The starting design is a 64-residue minibinder with three helices, set against a HEAT repeat domain-containing protein from Myxococcota. Its third helix lies across the target's helices, its first touches their edge, and its second helps flank a loop near the target's N-terminus. Structures and outcomes alike come from prediction, and no binding has been measured.

Target sequence: MAEHLRYEPIDPLSWDEVEERVATGGPDLHKVPIAVSLYADDPARALELLLTLATHEDGTVRGNALLGFGHLARRFRALPRERVDPLLQAGLSDPHPHVRRQAHYGLADVDHFAPH

Starting binder: MSVSEYLEAIIEDFREFVKENGLDLEVAEEVLEELREESENEEEYLSKLLDYFYNLAIVVFESQ

The two are predicted to dock like this:
Amino acid sequence: MAEHLRYEPIDPLSWDEVEERVATGGPDLHKVPIAVSLYADDPARALELLLTLATHEDGTVRGNALLGFGHLARRFRALPRERVDPLLQAGLSDPHPHVRRQAHYGLADVDHFAPH
Amino acid sequence: MSVSEYLEAIIEDFREFVKENGLDLEVAEEVLEELREESENEEEYLSKLLDYFYNLAIVVFESQ
């Protein structure tokens, strides 16, 4: 397990690459919300994508979108909380355990970096 | 919550995550020290740790 602790970071994606992965799906779709929230320079576009993915059928995708709100809050110090908070709150009671964990950390970051 | 208080909470959560998932705590402490040494202040340290820890959680879940 020491090799997990020295993992390879998630790489940035261009907006064209993001759109292609969202359109096609596949096994790496769960990485898209993370790459976008960490690296994209357009916060409004990133936010709209995360809002869309936060209700995705795949719990790893929607959970990572919830964590992504935290990443955006840390980077930009502002989010429209009225749009984001209902998704984070729903995530805290999501049947998928990954979603609950990501909602917990996403909400903590949003509260710290982009408080009401 | 201050940066220091949030940082302490995140460090504690990271250590518990490491233990819960059977990861090597000694290596995890080395990572914490490296991130601290690479950082000029607690805010930078917090940011680096959040990036590292949250990506680690994804890697661990993918291996399950």
């Amino acid at each position: 397990m020491a090799e997990h602790l020295r993992y390879e970071p998630i790489d940035p994606l261009s907006w064209d690459e993001v759109e292609e992965r969202v359109a096609t799906g596949g096994p790496d779709l769960h990485k898209v919300p993370i790459a976008v929230s960490l690296y994209a320079d357009d916060p409004a576009r990133a936010l709209e994508l995360l809002l869309t993915l936060a209700t995705h059928e795949d719990g790893t995708v929607r959970g990572n979108a919830l964590l992504g709100f935290g990443h955006l809050a840390r980077r930009f110090r502002a989010l429209p909380r009225e749009r984001v908070d209902p998704l984070l709150q729903a995530g805290l009671s999501d049947p998928h355990p990954h979603v609950r964990r990501q909602a917990h950390y996403g909400l903590a970051d949003v509260d710290h970096f982009a408080p009401h | 919550m201050s940066v220091s208080e949030y940082l302490e909470a995140i460090i504690e959560d990271f250590r518990e995550f490491v233990k819960e998932n059977g990861l090597d705590l000694e290596v995890a402490e080395e990572v914490l020290e490296e991130l601290r040494e690479e950082s000029e202040n607690e805010e930078e340290y917090l940011s680096k740790l959040l990036d590292y820890f949250y990506n680690l959680a994804i890697v661990v879940f993918e291996s399950q």

Each mutant is made from, and compared with, the incumbent, the best design so far. Edits are always in the binder.

Problem: The edit p.Phe17Ile replaces a first-helix residue that has no steady contact with the target. Where does this mutant stand in predicted binding?

Solution: Behind the incumbent, with no reliable placement on the target. Contacts do not explain this; the ring may support the binder's own fold.

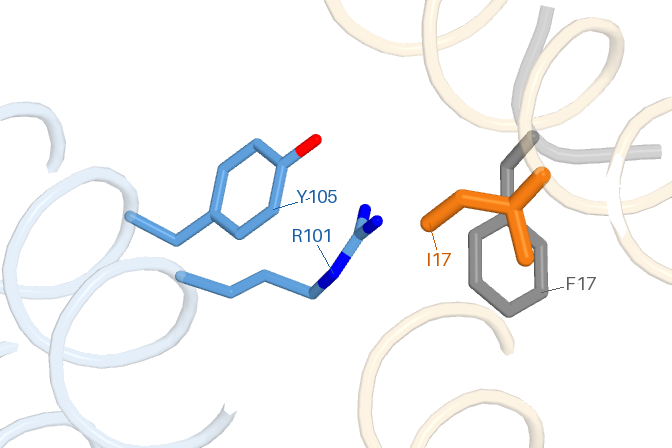
The edit p.Phe17Ile near target Arg101 and Tyr105, with the old side chain gray, the new one orange and target residues blue. These views use one predicted model apiece and draw its polar contacts as dashes; the text follows the consensus of the predictions, so the two can differ.

Problem: Binder Met1 grazes target His112, Tyr6 lies against target Ala108, Asp109 and His112 and hydrogen-bonds to Asp109, and Leu56 touches target His4, Leu5 and Tyr7. Would p.Met1Asn, p.Tyr6Arg and p.Leu56His together help or hurt predicted binding?

Solution: Hurt, badly. The binder's position becomes uncertain. Polar replacements may disrupt packing at both ends of the interface, but no single edit can be blamed.

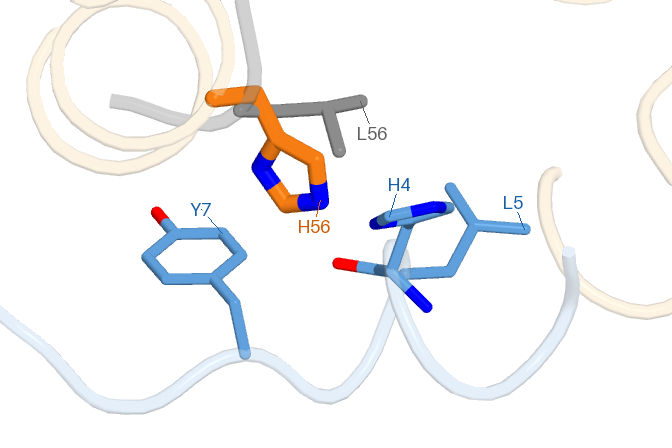
The edit p.Leu56His, overlaid on the incumbent's pose, with target His4, Leu5 and Tyr7.

Problem: In the third helix, Leu50 nestles against target Arg74 and Phe113. True or false: p.Leu50Tyr would outperform the incumbent in predicted binding.

Solution: False, it falls far short, and no dependable pose emerges. An aromatic ring is probably too bulky for this space.

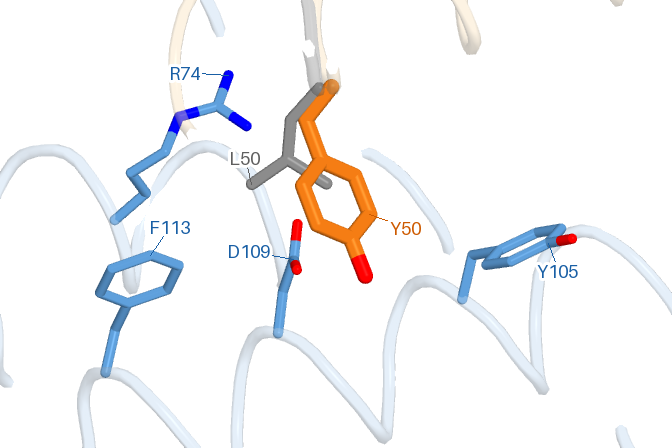
The edit p.Leu50Tyr, overlaid on the incumbent's pose, with target Arg74, Tyr105, Asp109 and Phe113.

Problem: Ser39 sits in a binder loop without a lasting target contact. Is p.Ser39Ala expected to make the binder stick better?

Solution: No, predicted binding stays roughly where it was, and the incumbent stays. Alanine makes no steady contact either, so the hydroxyl seems dispensable.

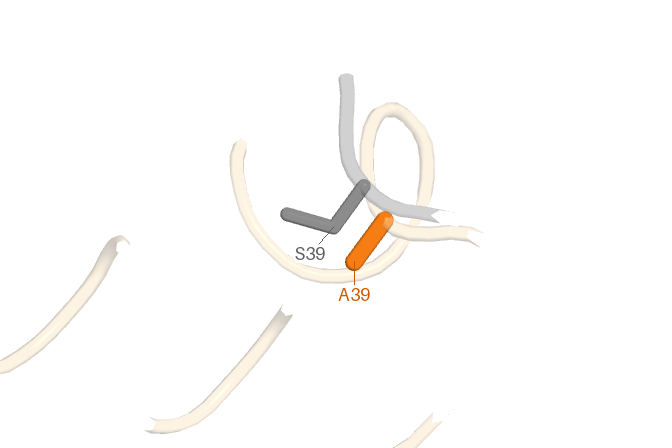
The edit p.Ser39Ala, with no target residue close enough to draw.

Problem: Binder Tyr6 rests on target Ala108, Asp109 and His112, hydrogen-bonding to the side chain and backbone of Asp109. Is modelled binding worse or better with p.Tyr6Gln?

Solution: Much worse, with no trustworthy pose. Glutamine can form hydrogen bonds, but presumably cannot replace the ring's broad surface and reach.

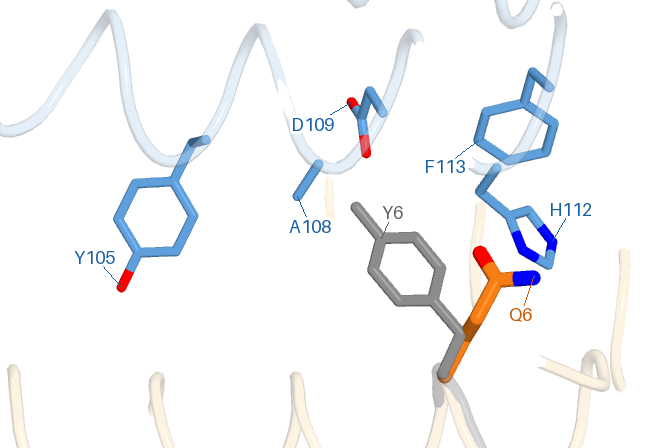
The edit p.Tyr6Gln, overlaid on the incumbent's pose, with target Ala108, Asp109 and His112.

Problem: Along the third helix, Tyr54 meets target Leu67, His71 and Tyr105, Leu56 meets target His4, Leu5 and Tyr7, and Val59 meets target His4 and Tyr7. Where do p.Tyr54Lys, p.Leu56Val and p.Val59Ile together leave predicted binding?

Solution: Behind the incumbent, and the docking is uncertain. Losing a central aromatic ring could be costly, though the edits cannot be separated.

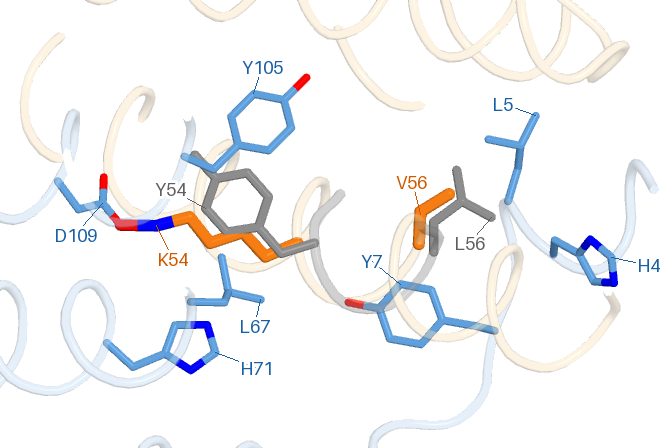
The edits p.Tyr54Lys and p.Leu56Val among target His4, Leu5, Tyr7, Leu67, His71 and Tyr105.

Problem: In the second helix, Val27 touches target Leu5. Would p.Val27Ile help or hurt the modelled interaction?

Solution: Neither, really, so it is not kept. Isoleucine still touches Leu5 and also reaches target Ala2, but a little more nonpolar contact apparently adds little here.

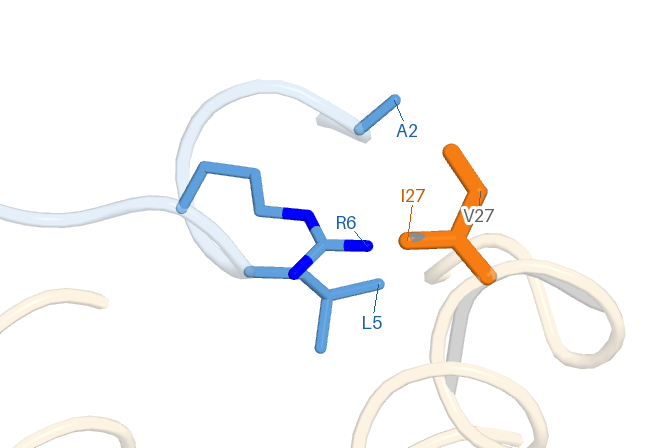
The edit p.Val27Ile beside target Ala2, Leu5 and Arg6.

Problem: Binder Asp13 brushes target Tyr105, Leu46 leans on target Phe113, and Tyr52 both contacts and hydrogen-bonds with target Leu5 and Tyr7. True or false: combining p.Asp13His, p.Leu46Asn and p.Tyr52Lys is predicted to beat the incumbent.

Solution: False, it underperforms by a wide margin and cannot be placed reliably. Stripping hydrophobic surface from separate patches is a plausible cause, with each edit's share unknown.

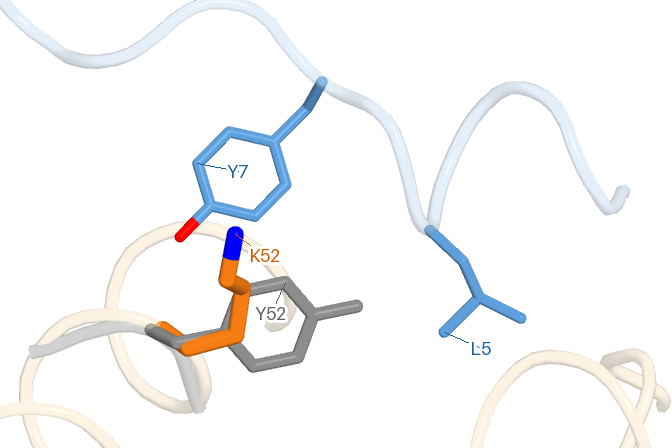
The edit p.Tyr52Lys, overlaid on the incumbent's pose, with target Leu5 and Tyr7.

Problem: Binder Val27 contacts target Leu5, Val59 contacts target His4 and Tyr7, and Phe61 contacts target His98. Are p.Val27Glu, p.Val59Gln and p.Phe61Asp together expected to make the binder stick better?

Solution: Yes, predicted binding improves greatly, and this mutant becomes the incumbent. Glu27 hydrogen-bonds to target His4, Gln59 to the backbone of target Glu8, and Asp61 to target His98, while also forming a salt bridge with target Arg101. Binder Tyr54 gains a hydrogen bond to target Asp109, although binder Glu30 loses its salt bridge to target Arg6. The interface's rim seems to suit polar partners, but the credit belongs to the set.

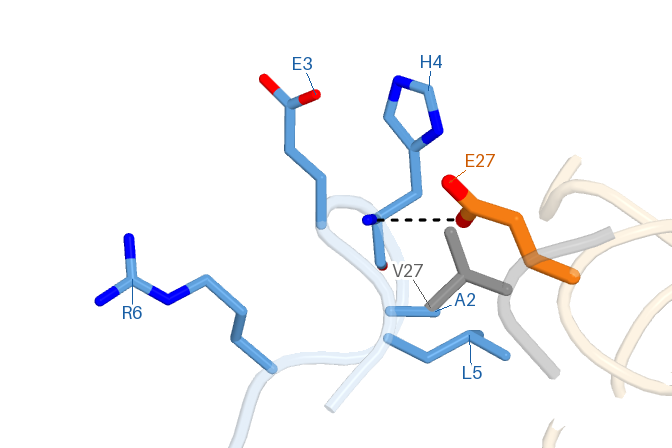
The edit p.Val27Glu beside the target loop from Ala2 to Arg6.

Problem: In the third helix, Asp51 forms a salt bridge with target Arg74. Is predicted binding worse or better with p.Asp51Glu?

Solution: Far worse. Glu51 touches target Leu38 instead, the salt bridge disappears, and binder Tyr54 loses hold of target Asp109. The charge is unchanged, so the shorter side chain's geometry probably matters.

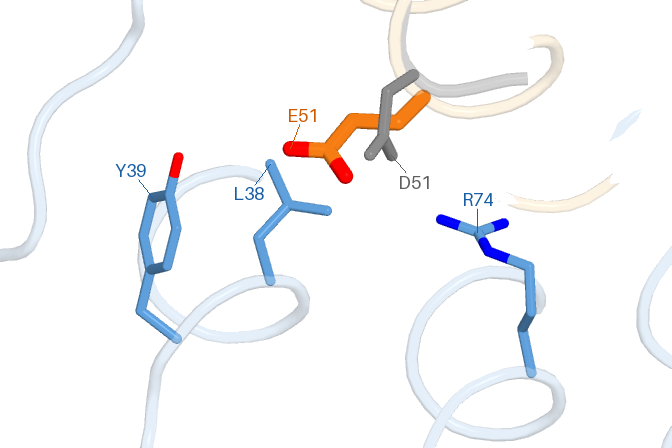
The edit p.Asp51Glu with target Leu38, Tyr39 and Arg74.

Problem: Ile10, in the first helix, makes no persistent target contact. Where does p.Ile10Lys stand in computed binding?

Solution: Far ahead, and it is carried forward. Lys10 only grazes target Tyr105, while binder Ser47 gains a hydrogen bond to target Arg74 and binder Asp13 leaves Tyr105. These small changes do not explain so large a gain.

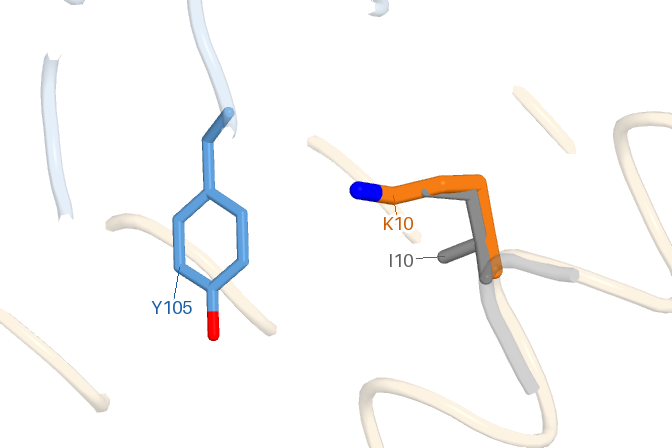
The edit p.Ile10Lys near target Tyr105.

Problem: Binder Tyr6 hydrogen-bonds to target Ala108 and Asp109 and touches His112, Asp13 has no steady partner, and Asp61 pairs with target His98 and Arg101. Would p.Tyr6Ala, p.Asp13Leu and p.Asp61Gly together help or hurt predicted binding?

Solution: Hurt, severely, leaving no credible pose. Removing the tyrosine might suffice, given the earlier glutamine mutant, but losing the acid at position 61 may contribute.

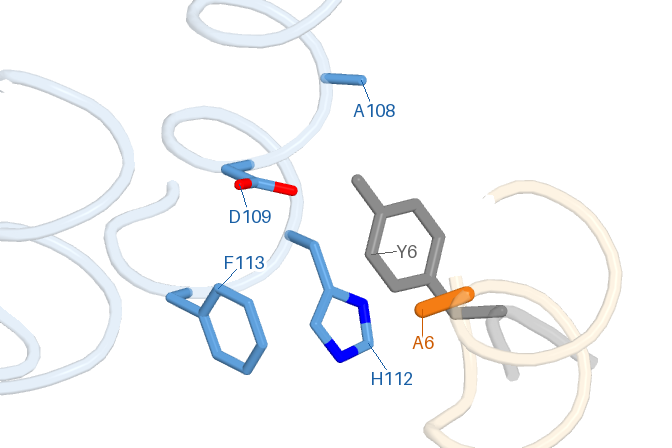
The edit p.Tyr6Ala with target Ala108, Asp109, His112 and Phe113.

Problem: Binder Asp51 still pairs with target Arg74. True or false: p.Asp51Ser would outperform the incumbent in modelled binding.

Solution: False, it does far worse. The binder shifts, with Ser51 touching target Pro9 and hydrogen-bonding to the backbone of target Ile10, while binder Tyr6 loses its bonds to the target backbone. Both replacements at position 51 lose the salt bridge, suggesting that it helps hold the binder in register.

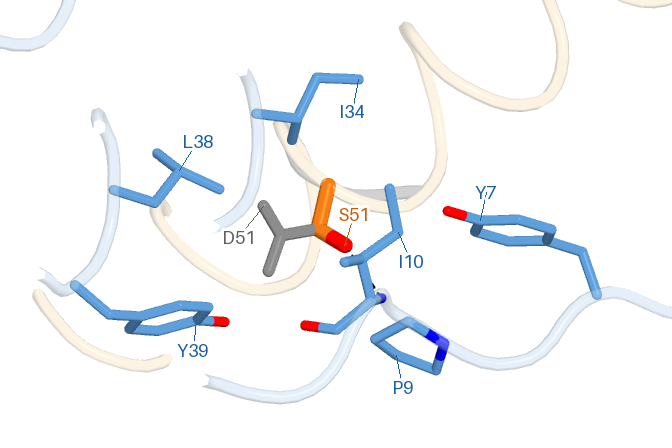
The edit p.Asp51Ser, with the earlier binder overlaid on the mutant's pose, near target Tyr7, Pro9 and Ile10.

Problem: Early in the third helix, Glu43 forms a salt bridge with target Arg77. Is p.Glu43Asp expected to make the binder stick better?

Solution: No, predicted binding worsens. Asp43 finds no steady partner, probably because it is too short, and binder Glu27 also loses its hydrogen bond to target His4.

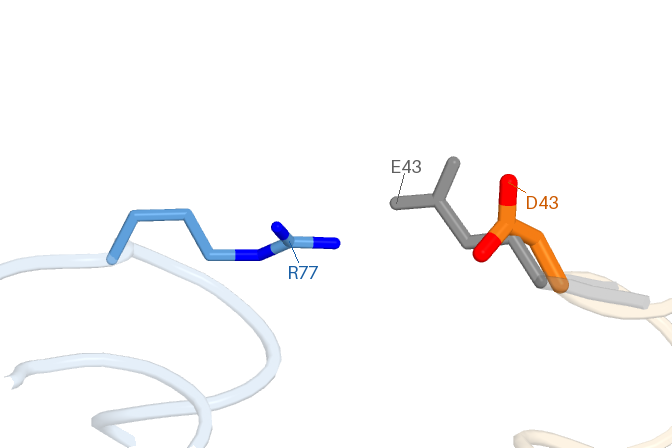
The edit p.Glu43Asp near target Arg77.

Problem: Binder Leu50 sits against target Arg74 and Phe113. Is computed binding worse or better with p.Leu50Phe?

Solution: Much worse, with no convincing placement. Phenylalanine lacks tyrosine's hydroxyl yet fares similarly, which points to the ring's size or shape.

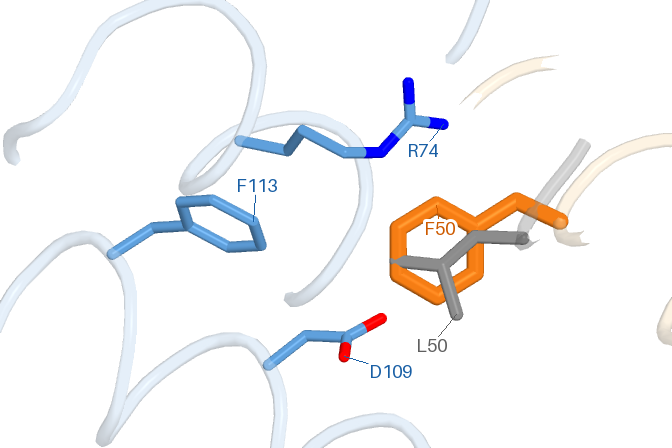
The edit p.Leu50Phe with target Arg74, Asp109 and Phe113.

Problem: Near the binder's C-terminus, Glu62 touches and hydrogen-bonds to target His30. Where does p.Glu62Met stand in predicted binding?

Solution: Ahead, making it the new incumbent. Met62 gives up the hydrogen bond but lies against target His30, Thr60 and His98, and binder Phe17 now reaches target Arg101. A flexible nonpolar chain likely fills this niche better than a charged one.

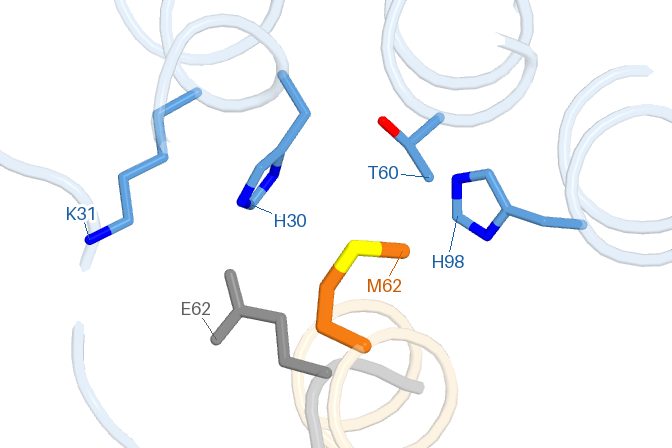
The edit p.Glu62Met among target His30, Lys31, Thr60 and His98.

Problem: Binder Glu27 hydrogen-bonds to target His4 and to the backbone of target Leu5, which it also rests against. Would p.Glu27Gln help or hurt predicted binding?

Solution: Neither, and glutamate stays. Gln27 keeps the bond to His4 and touches target Ala2 and Leu5, so the negative charge appears unnecessary.

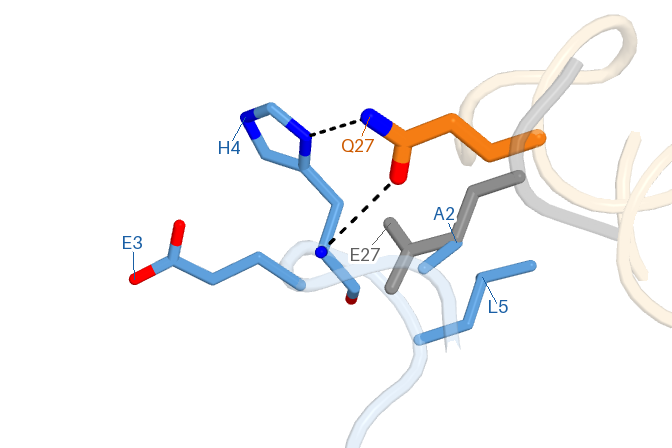
The edit p.Glu27Gln beside target Ala2, Glu3, His4 and Leu5.

Problem: Within the third helix, Asn55 contacts target Tyr7. True or false: p.Asn55Pro is predicted to outperform the incumbent.

Solution: False, the two roughly tie, and the edit is not adopted. Pro55 still touches Tyr7. Proline usually strains a helix, but here gained and lost contacts may offset each other: binder Leu56 reaches Tyr7, while binder Tyr54 leaves target His71.

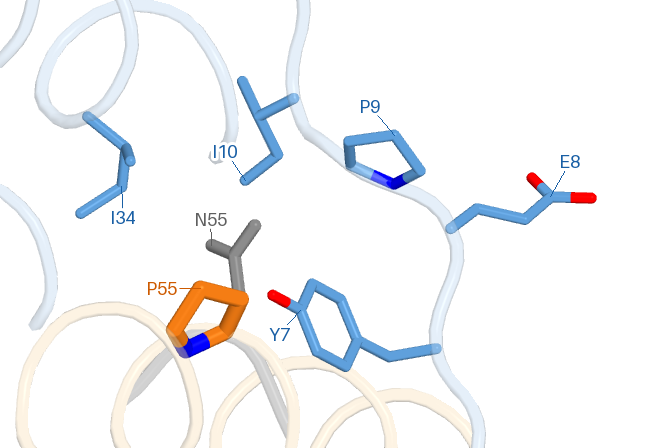
The edit p.Asn55Pro with target Tyr7, Glu8, Pro9, Ile10 and Ile34.

The best design overall carries p.Ile10Lys, p.Val27Glu, p.Val59Gln, p.Phe61Asp and p.Glu62Met. It is predicted to bind far better than the start, and its interface is modelled with confidence.

Final binder: MSVSEYLEAKIEDFREFVKENGLDLEEAEEVLEELREESENEEEYLSKLLDYFYNLAIQVDMSQ

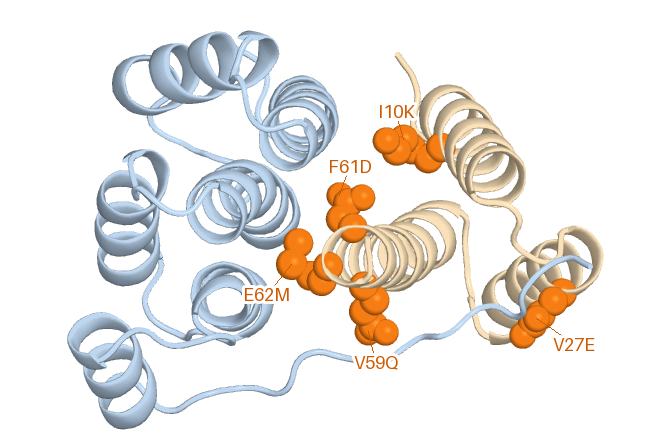
The final complex, with the target pale blue, the binder pale orange and side chains that differ from the start as orange spheres.

Against this target, the predictions favor tyrosine at binder position 6, by target Ala108, Asp109 and His112, and leucine at 50, by target Arg74 and Phe113. They favor acids of matching length: aspartate at 51 for target Arg74 and glutamate at 43 for target Arg77. Binder Leu46, Tyr52, Tyr54 and Leu56 supply further packing and look worth keeping, although they were changed only in combinations.

Around that core, the predictions favor methionine at 62, lysine at 10 for unclear reasons, and, as a group, hydrogen-bonding side chains at 27, 59 and 61, facing target His4, Glu8, His98 and Arg101. Binder positions 39 and 55 tolerate the changes tried. The predictions argue against aromatic rings at 50, swapping one acid for the other at 43 or 51, and giving up the rings of binder Tyr6 or Phe17.